Substitutions in a minibinder against a DUF192 domain-containing protein

The target was a DUF192 domain-containing protein, or possibly one domain of it: MQLHLLFLLATGLYISGCNQSANNNQTTSTTTPTTPSTEEQSVETANGSAFKKEGSLAFVSKSGADTLRKIDIQLAQTDKQREDGLMYRKSMSDDQGMLFIFPDMEERSFWMKNTYISLDIIYIDDKMEIVSIQKYATPLSEQSLPSFKKAQYVLEVTGGFADKYHIAYGDKIAYTKL

The starting design was a 64-residue minibinder: LDDRYPVREFESMEEAKRFIEREFGEPLEPQEAEIEGRRYYNVIYRPPDGSPPELFLFRIKGED

This is the structural model for those sequences.
């Protein structure tokens, strides 16, 4: 057996939106920076929350010379928002995404619990550079999807987004809040 | 990718999936990831006896 599981923190004890690593348990996560996550539910809606544009985000080539794609973003900035994530959402277009903003640089781990749409999960460091991407994340899977690198932001977009728009390691983001 | 994440290499996805089923006793589906510009696949095995989950990280030779 050669696997190494850093990830213990995630599992069992936490609730996450489309994930944040980490914990939580007051039903929802008040994630401390190491993780956690969420309320879902039940007070959940039958169809999930609608997308709410709270900012704009551009993907920029590694050289900085080209804008590769621009999307509308909803923000997840509090522990509860990060915990809720895109859970229960039945659709999202490929010009929309959710940007999770953390207070610190830590390795992250996300999952697809209660998440009905396939996502690409893009991990981004404090220099706005993409450091890893979990692609085509399986809807409803509770498998942990680690960042493998420290990240301060996580961006969830539709599954296949990175391949379609040629978004890769080393590309950057720039975003504005409304 | 640093030493905390041991990486195994296979000649094909078919070989990798056969290894996974043999090693873990079930046909876990790998998730694709790009890490540091290279393509990896990751699987989490959850032992039924409640032991800690195990991360299995691997690559397919020649895919980059």
């Amino acid at each position: 057996m050669q696997l190494h599981l850093l990830f213990l923190l995630a599992t069992g004890l936490y609730i996450s939106g489309c994930n944040q690593s980490a914990n939580n348990n007051q039903t929802t996560s008040t994630t401390t920076p190491t993780t956690p996550s969420t309320e879902e539910q039940s007070v959940e809606t039958a169809n999930g929350s609608a997308f709410k544009k709270e900012g704009s985000l551009a993907f920029v080539s590694k050289s900085g010379a080209d804008t590769l794609r621009k999307i509308d973003i909803q923000l997840a900035q509090t522990d509860k928002q990060r915990e809720d994530g895109l859970m229960y959402r039945k659709s999202m277009s490929d010009d929309q995404g959710m940007l999770f903003i953390f207070p610190d640089m830590e390795e992250r781990s996300f999952w697809m619990k209660n998440t009905y749409i396939s996502l690409d999960i893009i991990y981004i460091d404090d220099k706005m550079e993409i450091v890893s991407i979990q692609k085509y994340a399986t809807p409803l899977s509770e498998q942990s999807l680690p960042s493998f690198k420290k990240a301060q932001y996580v961006l969830e977009v539709t599954g296949g987004f990175a391949d379609k728009y040629h978004i890769a390691y080393g590309d950057k983001i720039a975003y504005t809040k409304l | 990718l640093d030493d905390r994440y041991p990486v195994r290499e296979f000649e094909s996805m078919e070989e990798a999936k056969r290894f996974i089923e043999r090693e873990f006793g079930e046909p876990l589906e790998p998730q694709e990831a790009e890490i540091e510009g290279r393509r990896y696949y990751n699987v989490i095995y959850r032992p039924p006896d409640g032991s800690p989950p195990e991360l299995f990280l691997f690559r397919i030779k020649g895919e980059d």

The site centered on the target strand containing Ile133 and Gln134 and the loop after it, which carried Lys135, Leu145, Phe148 and Lys149. The binder's second strand paired with the target backbone at Ile133 and Lys135, while its third and fourth strands lay against target Phe148 and its N-terminal loop reached target Glu107. All structures were computed rather than measured, so every effect on binding is a prediction. Each mutant was built on and compared with the best design so far, the incumbent.

For Y5R, the predicted outcome was a loss of affinity. Tyr5, in the binder's N-terminal loop, had rested against target Leu6 and Phe148 and hydrogen-bonded to Glu107. The mutant could not be placed reliably, suggesting that a possible charge pair with that glutamate was no substitute for the ring.

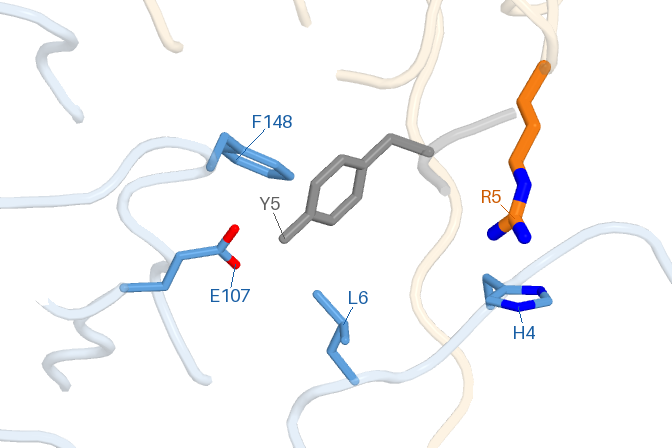
Y5R laid onto the earlier design's pose, with the old side chain gray, the new one orange, and target His4, Leu6, Glu107 and Phe148 blue. Only one of the repeated predictions is pictured each time, with dashes for its possible hydrogen bonds; only those that persist from model to model count as bonds in the text.

In the P6E mutant, the binder's modeled hold on the target was stronger. Proline and glutamate at this loop position both only grazed target His4, so the contacts did not explain the gain. P6E became the incumbent.

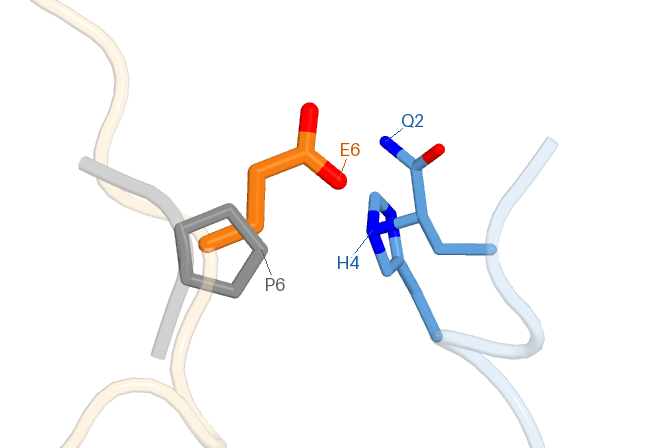
P6E with target Gln2 and His4.

E36D was predicted to be roughly neutral. Binder Glu36, in the loop after the second strand, had lain against target Lys149 and Tyr169 and formed a salt bridge with the lysine. The shorter aspartate kept only the bridge, while binder Leu1 settled against target Phe148. The charge may have mattered more than the packing. The incumbent kept Glu36.

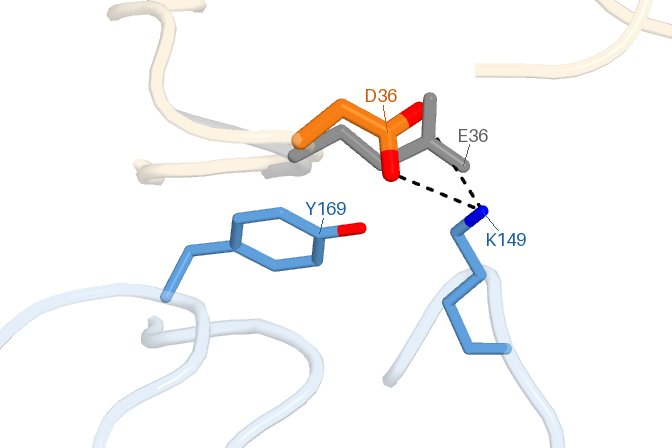
E36D with target Lys149 and Tyr169.

The computed effect of R4Q was to weaken binding. Arg4, in the binder's N-terminal loop, had formed a salt bridge with target Glu107, whereas neutral glutamine merely brushed target Phe148. The lost charge pair was the likely cost.

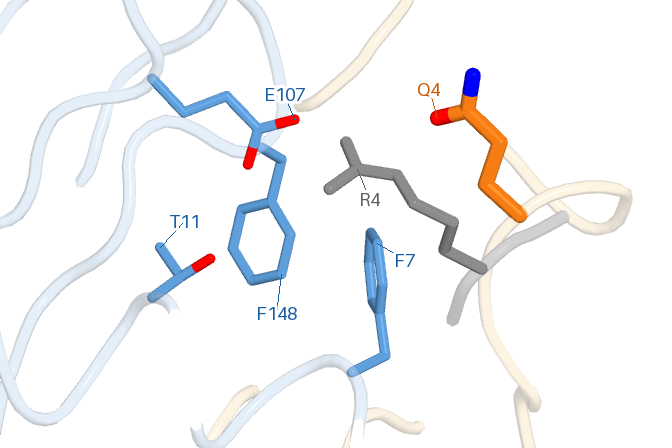
R4Q with target Phe7, Thr11, Glu107 and Phe148.

P52W+L57W greatly weakened predicted affinity. Binder Pro52, in a loop, had made no lasting target contact, while Leu57 on the fourth strand had leaned on target Phe148. No dependable binding arrangement emerged. Tryptophan may have crowded that ring, but neither substitution was tested alone.

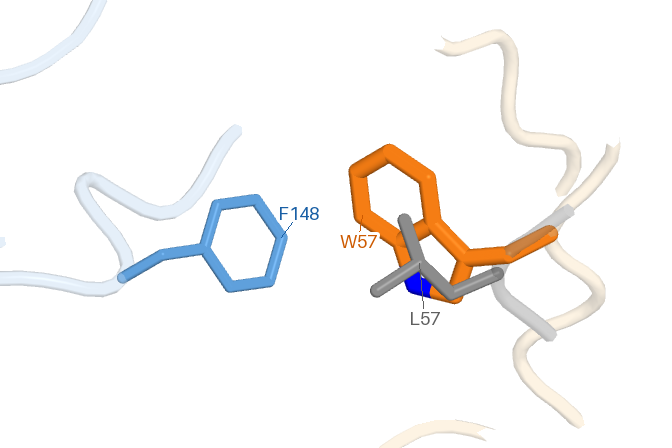
L57W with target Phe148.

Predicted affinity following E34Y turned out far lower. On the second strand, binder Glu34 had paired backbones with target Ile133, formed a salt bridge with Lys135, touched Ala168 and hydrogen-bonded to the Tyr169 backbone. The mutant's placement was uncertain, plausibly because a bulky neutral ring could not reproduce the carboxylate's interactions.

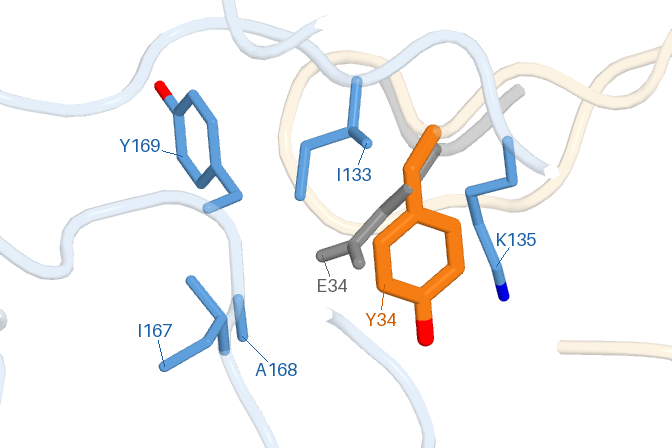
E34Y with target Ile133, Lys135, Ile167, Ala168 and Tyr169.

For L1K+A33F, the prediction was a large loss of affinity. Leu1, at the binder's N-terminus, had only skimmed target Phe148, whereas Ala33 on the second strand had sat against target Gln134. The mutant gave no reliable complex. Phenylalanine may have been too large beside the paired strands, although the lysine could also have contributed.

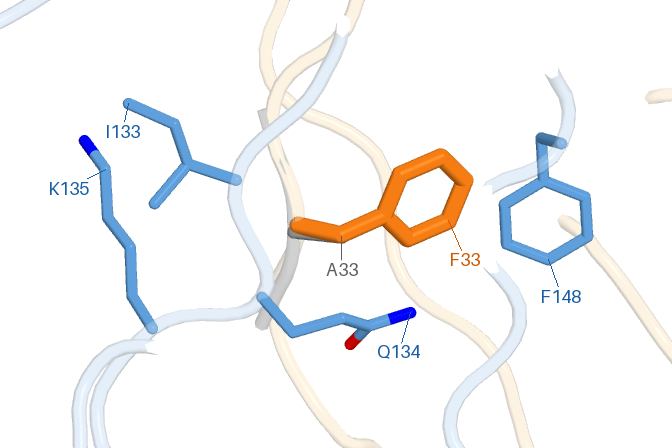
A33F with target Ile133, Gln134, Lys135 and Phe148.

In the E34V+N42F mutant, the modeled hold was weaker. Binder Val34 kept the backbone pairing with target Ile133 but lost the glutamate's other contacts. On the third strand, binder Asn42 had hydrogen-bonded to target Gln134 and touched Phe148; phenylalanine gave up that bond and spread across target Gln134, Leu145, Pro146 and Phe148. Nearby, binder Gln31 changed hydrogen-bond partners, Glu32 gained a salt bridge to target Lys135, and Ala33 left target Gln134. The added packing apparently did not repay the polar losses, though the two substitutions could not be separated.

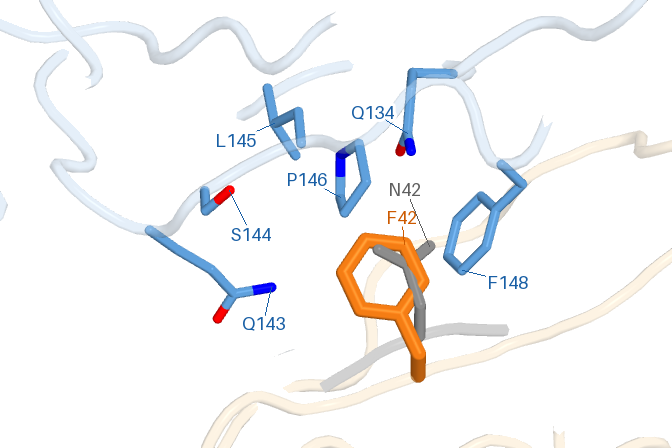
N42F with target Gln134, Gln143, Ser144, Leu145, Pro146 and Phe148.

Y5M+E36Y was predicted to be strongly unfavorable. These loop substitutions removed both the binder's Tyr5 ring from target Phe148 and the Glu36 charge that paired with target Lys149. Either loss might explain why the mutant could not be positioned with confidence.

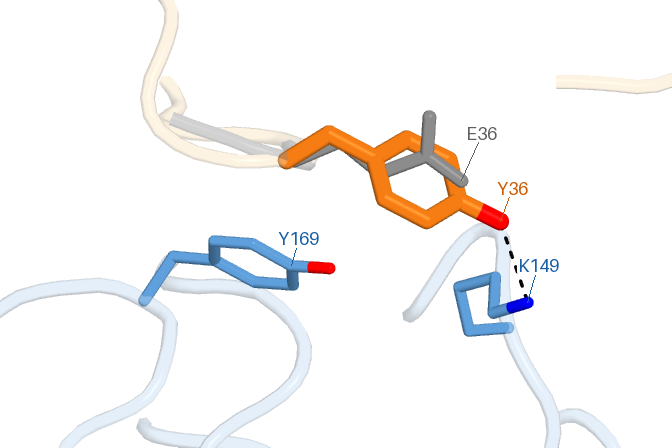
E36Y with target Lys149 and Tyr169.

The expected effect of E32N was to weaken binding. The asparagine retained the second strand's backbone hydrogen bond to target Lys135 and added packing there, but binder Ala33 lost contact with target Gln134. Removing a negative charge near the lysine may also have hurt.

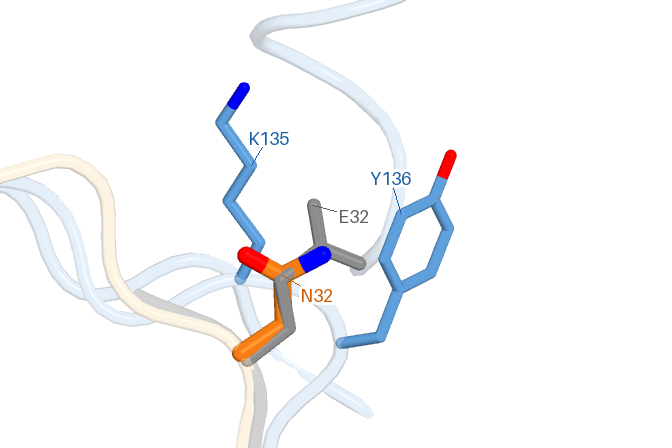
E32N with target Lys135 and Tyr136.

L55F sharply reduced predicted affinity. Leu55, on the binder's fourth strand, had rested against target Phe148, and the mutant yielded no trustworthy complex. Since both side chains are hydrophobic, the size or shape of the ring was a plausible cause.

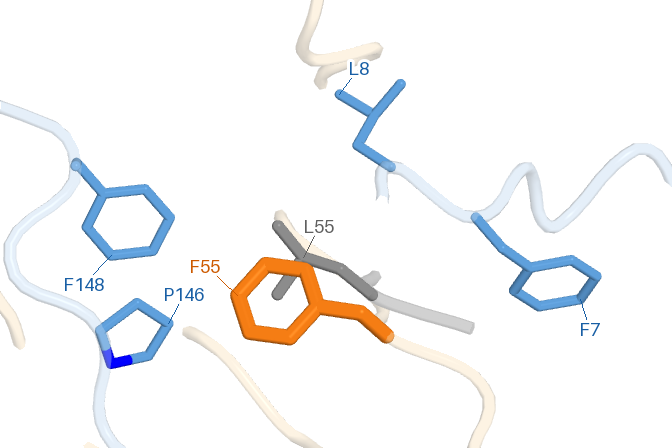
L55F with target Phe7, Leu8, Pro146 and Phe148.

Computed affinity following E36I+R46N was far lower. Binder Ile36 still lay against target Lys149 and Tyr169 but formed no salt bridge. In another binder loop, Asn46 lost the arginine's faint contact with target Glu142, while binder Arg8 gained one with target Met1. Set beside the tolerated E36D, this pointed to the charge at position 36, without excluding a cost from R46N.

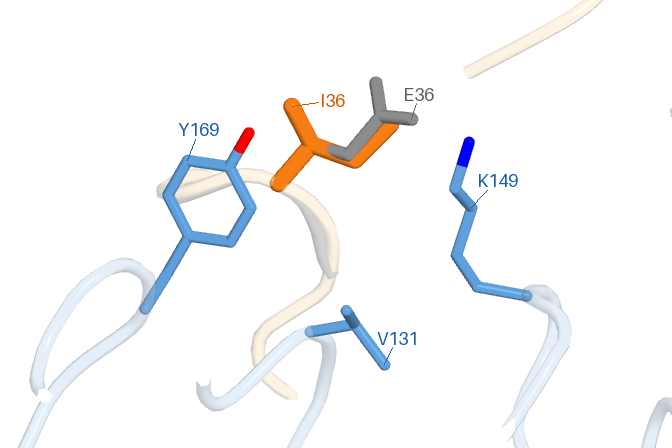
E36I with target Val131, Lys149 and Tyr169.

For N42H, the predicted outcome was a gain of affinity. Histidine preserved the asparagine's hydrogen bond to target Gln134 and its contact with Phe148, and added packing against Gln134 and Leu145. Binder Gln31 traded its hydrogen bond to target Thr138 for bonds to Gln134 and the Lys135 backbone. A ring able to hydrogen-bond seemed to suit this partly polar, partly hydrophobic patch. N42H joined P6E in the incumbent.

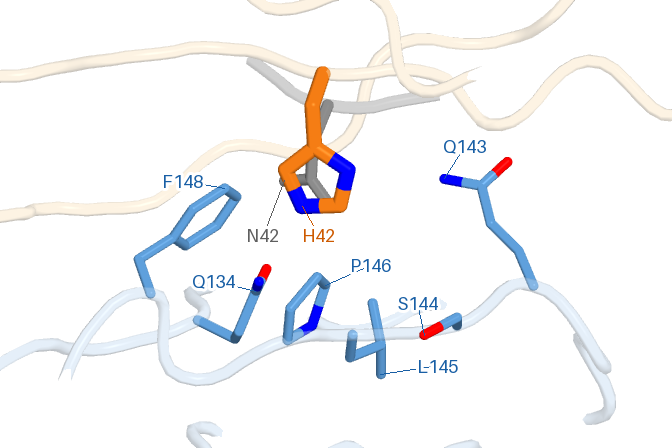
N42H with target Gln134, Gln143, Ser144, Leu145, Pro146 and Phe148.

In the A33V+R46Q mutant, the modeled hold was stronger. Binder Val33 stayed against target Gln134 and also reached Phe148, while Gln46 gave up the arginine's glancing contacts with target Glu142, Gln143 and Ser144. The binder shifted, parting its Glu34 from target Ala168 and ending the packing of its His42 against target Gln134. Valine's modest extra bulk may have filled space beside the target ring, though its contribution was not isolated. Both substitutions were carried forward.

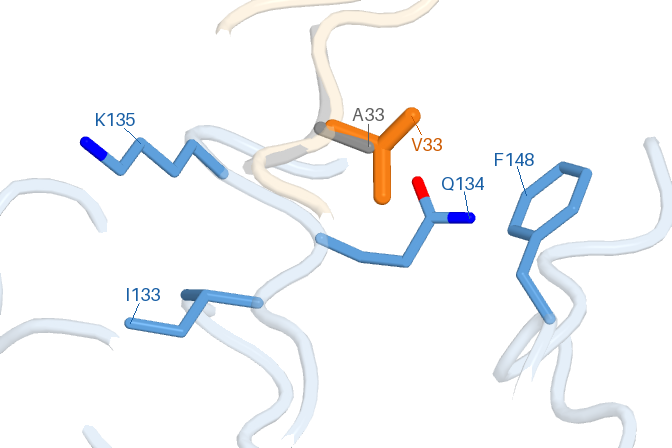
A33V with target Ile133, Gln134, Lys135 and Phe148.

I35T+E54K was predicted to be favorable. Binder Ile35, on the second strand, had touched target Phe148; threonine instead hydrogen-bonded to the backbone of target Val131 and lay against Ser132. The binder moved again, and its His42 regained packing against target Gln134. Position 54, on the binder's fourth strand, made no persistent contact before or after. The new hydrogen bond was a plausible source of the gain, but the charge reversal could have acted at a distance. Both entered the incumbent.

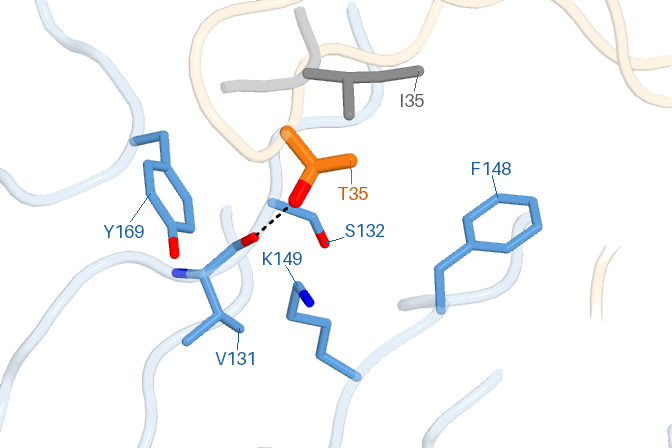
I35T with target Val131, Ser132, Phe148, Lys149 and Tyr169.

The computed effect of E34T+L55R was to weaken binding greatly. Binder Thr34 kept the strand pairing and touched target Lys135 but lost the hydrogen bond to the Tyr169 backbone. Binder Arg55 lay against target Pro146 and Phe148, bringing charge to a hydrophobic surface. As the binder shifted, its Leu1 met target Phe148 and its Glu32 formed a salt bridge with target Lys135, while its His42 lost packing against target Gln134. Either substitution could have driven the loss.

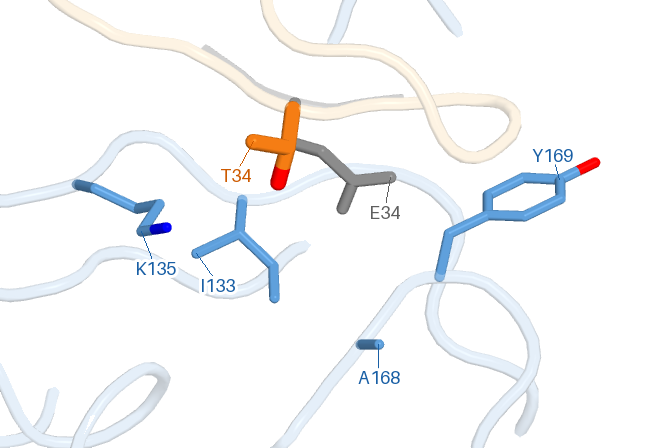
E34T with target Ile133, Lys135, Ala168 and Tyr169.

R4I+T35W severely weakened predicted affinity. Binder Ile4 lost the salt bridge to target Glu107, and Trp35 exchanged the threonine's contacts with target Val131 and Ser132 for packing against Phe148. In the altered pose, binder Tyr5 left target Phe148 and binder Glu36 left target Lys149. The loss of both salt bridges probably contributed, although the blame could not be divided between the substitutions.

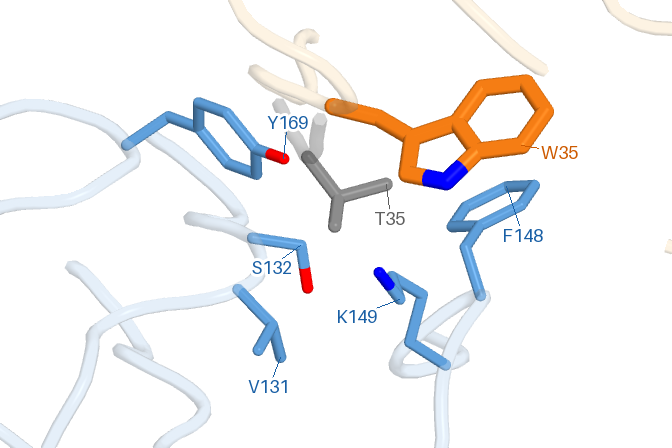
T35W with target Val131, Ser132, Phe148, Lys149 and Tyr169.

Expected affinity following V33N turned out far lower. Binder Asn33 still touched target Gln134 but no longer Phe148. Binder His42 also lost both of those partners and bonded instead to the backbone of target Ser144, while binder Leu1 came against target Phe148. A polar side chain here appeared to disrupt both the hydrophobic contact and the seating of the neighboring histidine. The incumbent kept Val33.

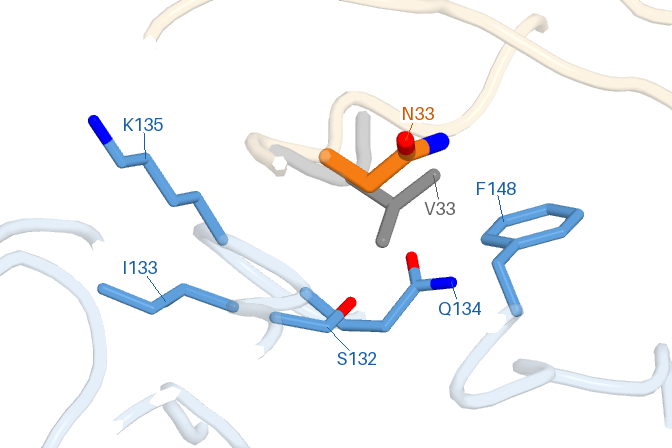
V33N with target Ser132, Ile133, Gln134, Lys135 and Phe148.

The best design overall carried P6E+A33V+I35T+N42H+R46Q+E54K. Its interface was modeled with confidence, and it was predicted to bind far better than the starting design.

Its sequence was: LDDRYEVREFESMEEAKRFIEREFGEPLEPQEVETEGRRYYHVIYQPPDGSPPKLFLFRIKGED

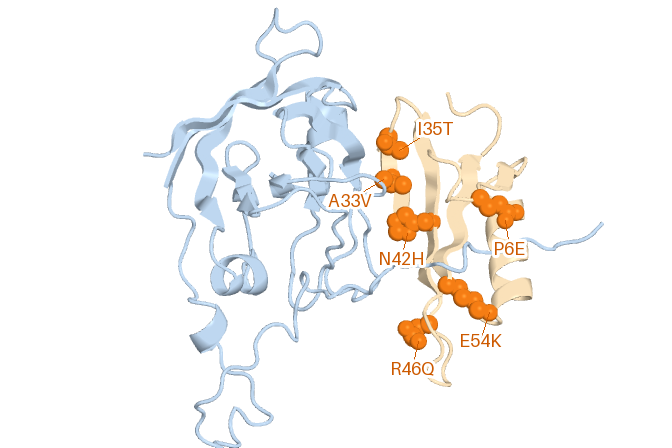
The final complex, with the target pale blue, the binder pale orange, and side chains that differ from the start as orange spheres.

Taken together, the predictions favored a binder whose second strand paired with the backbone of target Ile133 and Lys135. Along that strand they favored glutamate at positions 32 and 34, a small hydrophobic residue at 33 and a small hydrogen-bonding residue at 35, although Val33 and Thr35 each arrived with a second substitution. At binder position 42, they preferred a polar ring that could both bond to target Gln134 and cover Leu145 and Phe148. Binder Tyr5, Val33, Leu55 and Leu57 completed the cluster around that phenylalanine, while the unvaried Gln31 and Ile44 held the adjoining target surface.

At the edges, the predictions favored a positive charge at binder position 4 for target Glu107 and a negative one, glutamate or aspartate, at 36 for target Lys149. They also preferred glutamate to proline at binder position 6, which finally lay against target Leu5. They disfavored losing those charge pairs, replacing binder Tyr5 or Glu34, and placing asparagine at 33. Every mutant with a new aromatic residue at binder position 33, 34, 35, 36, 55 or 57 was predicted to bind far more weakly, though only those at 34 and 55 were tested alone.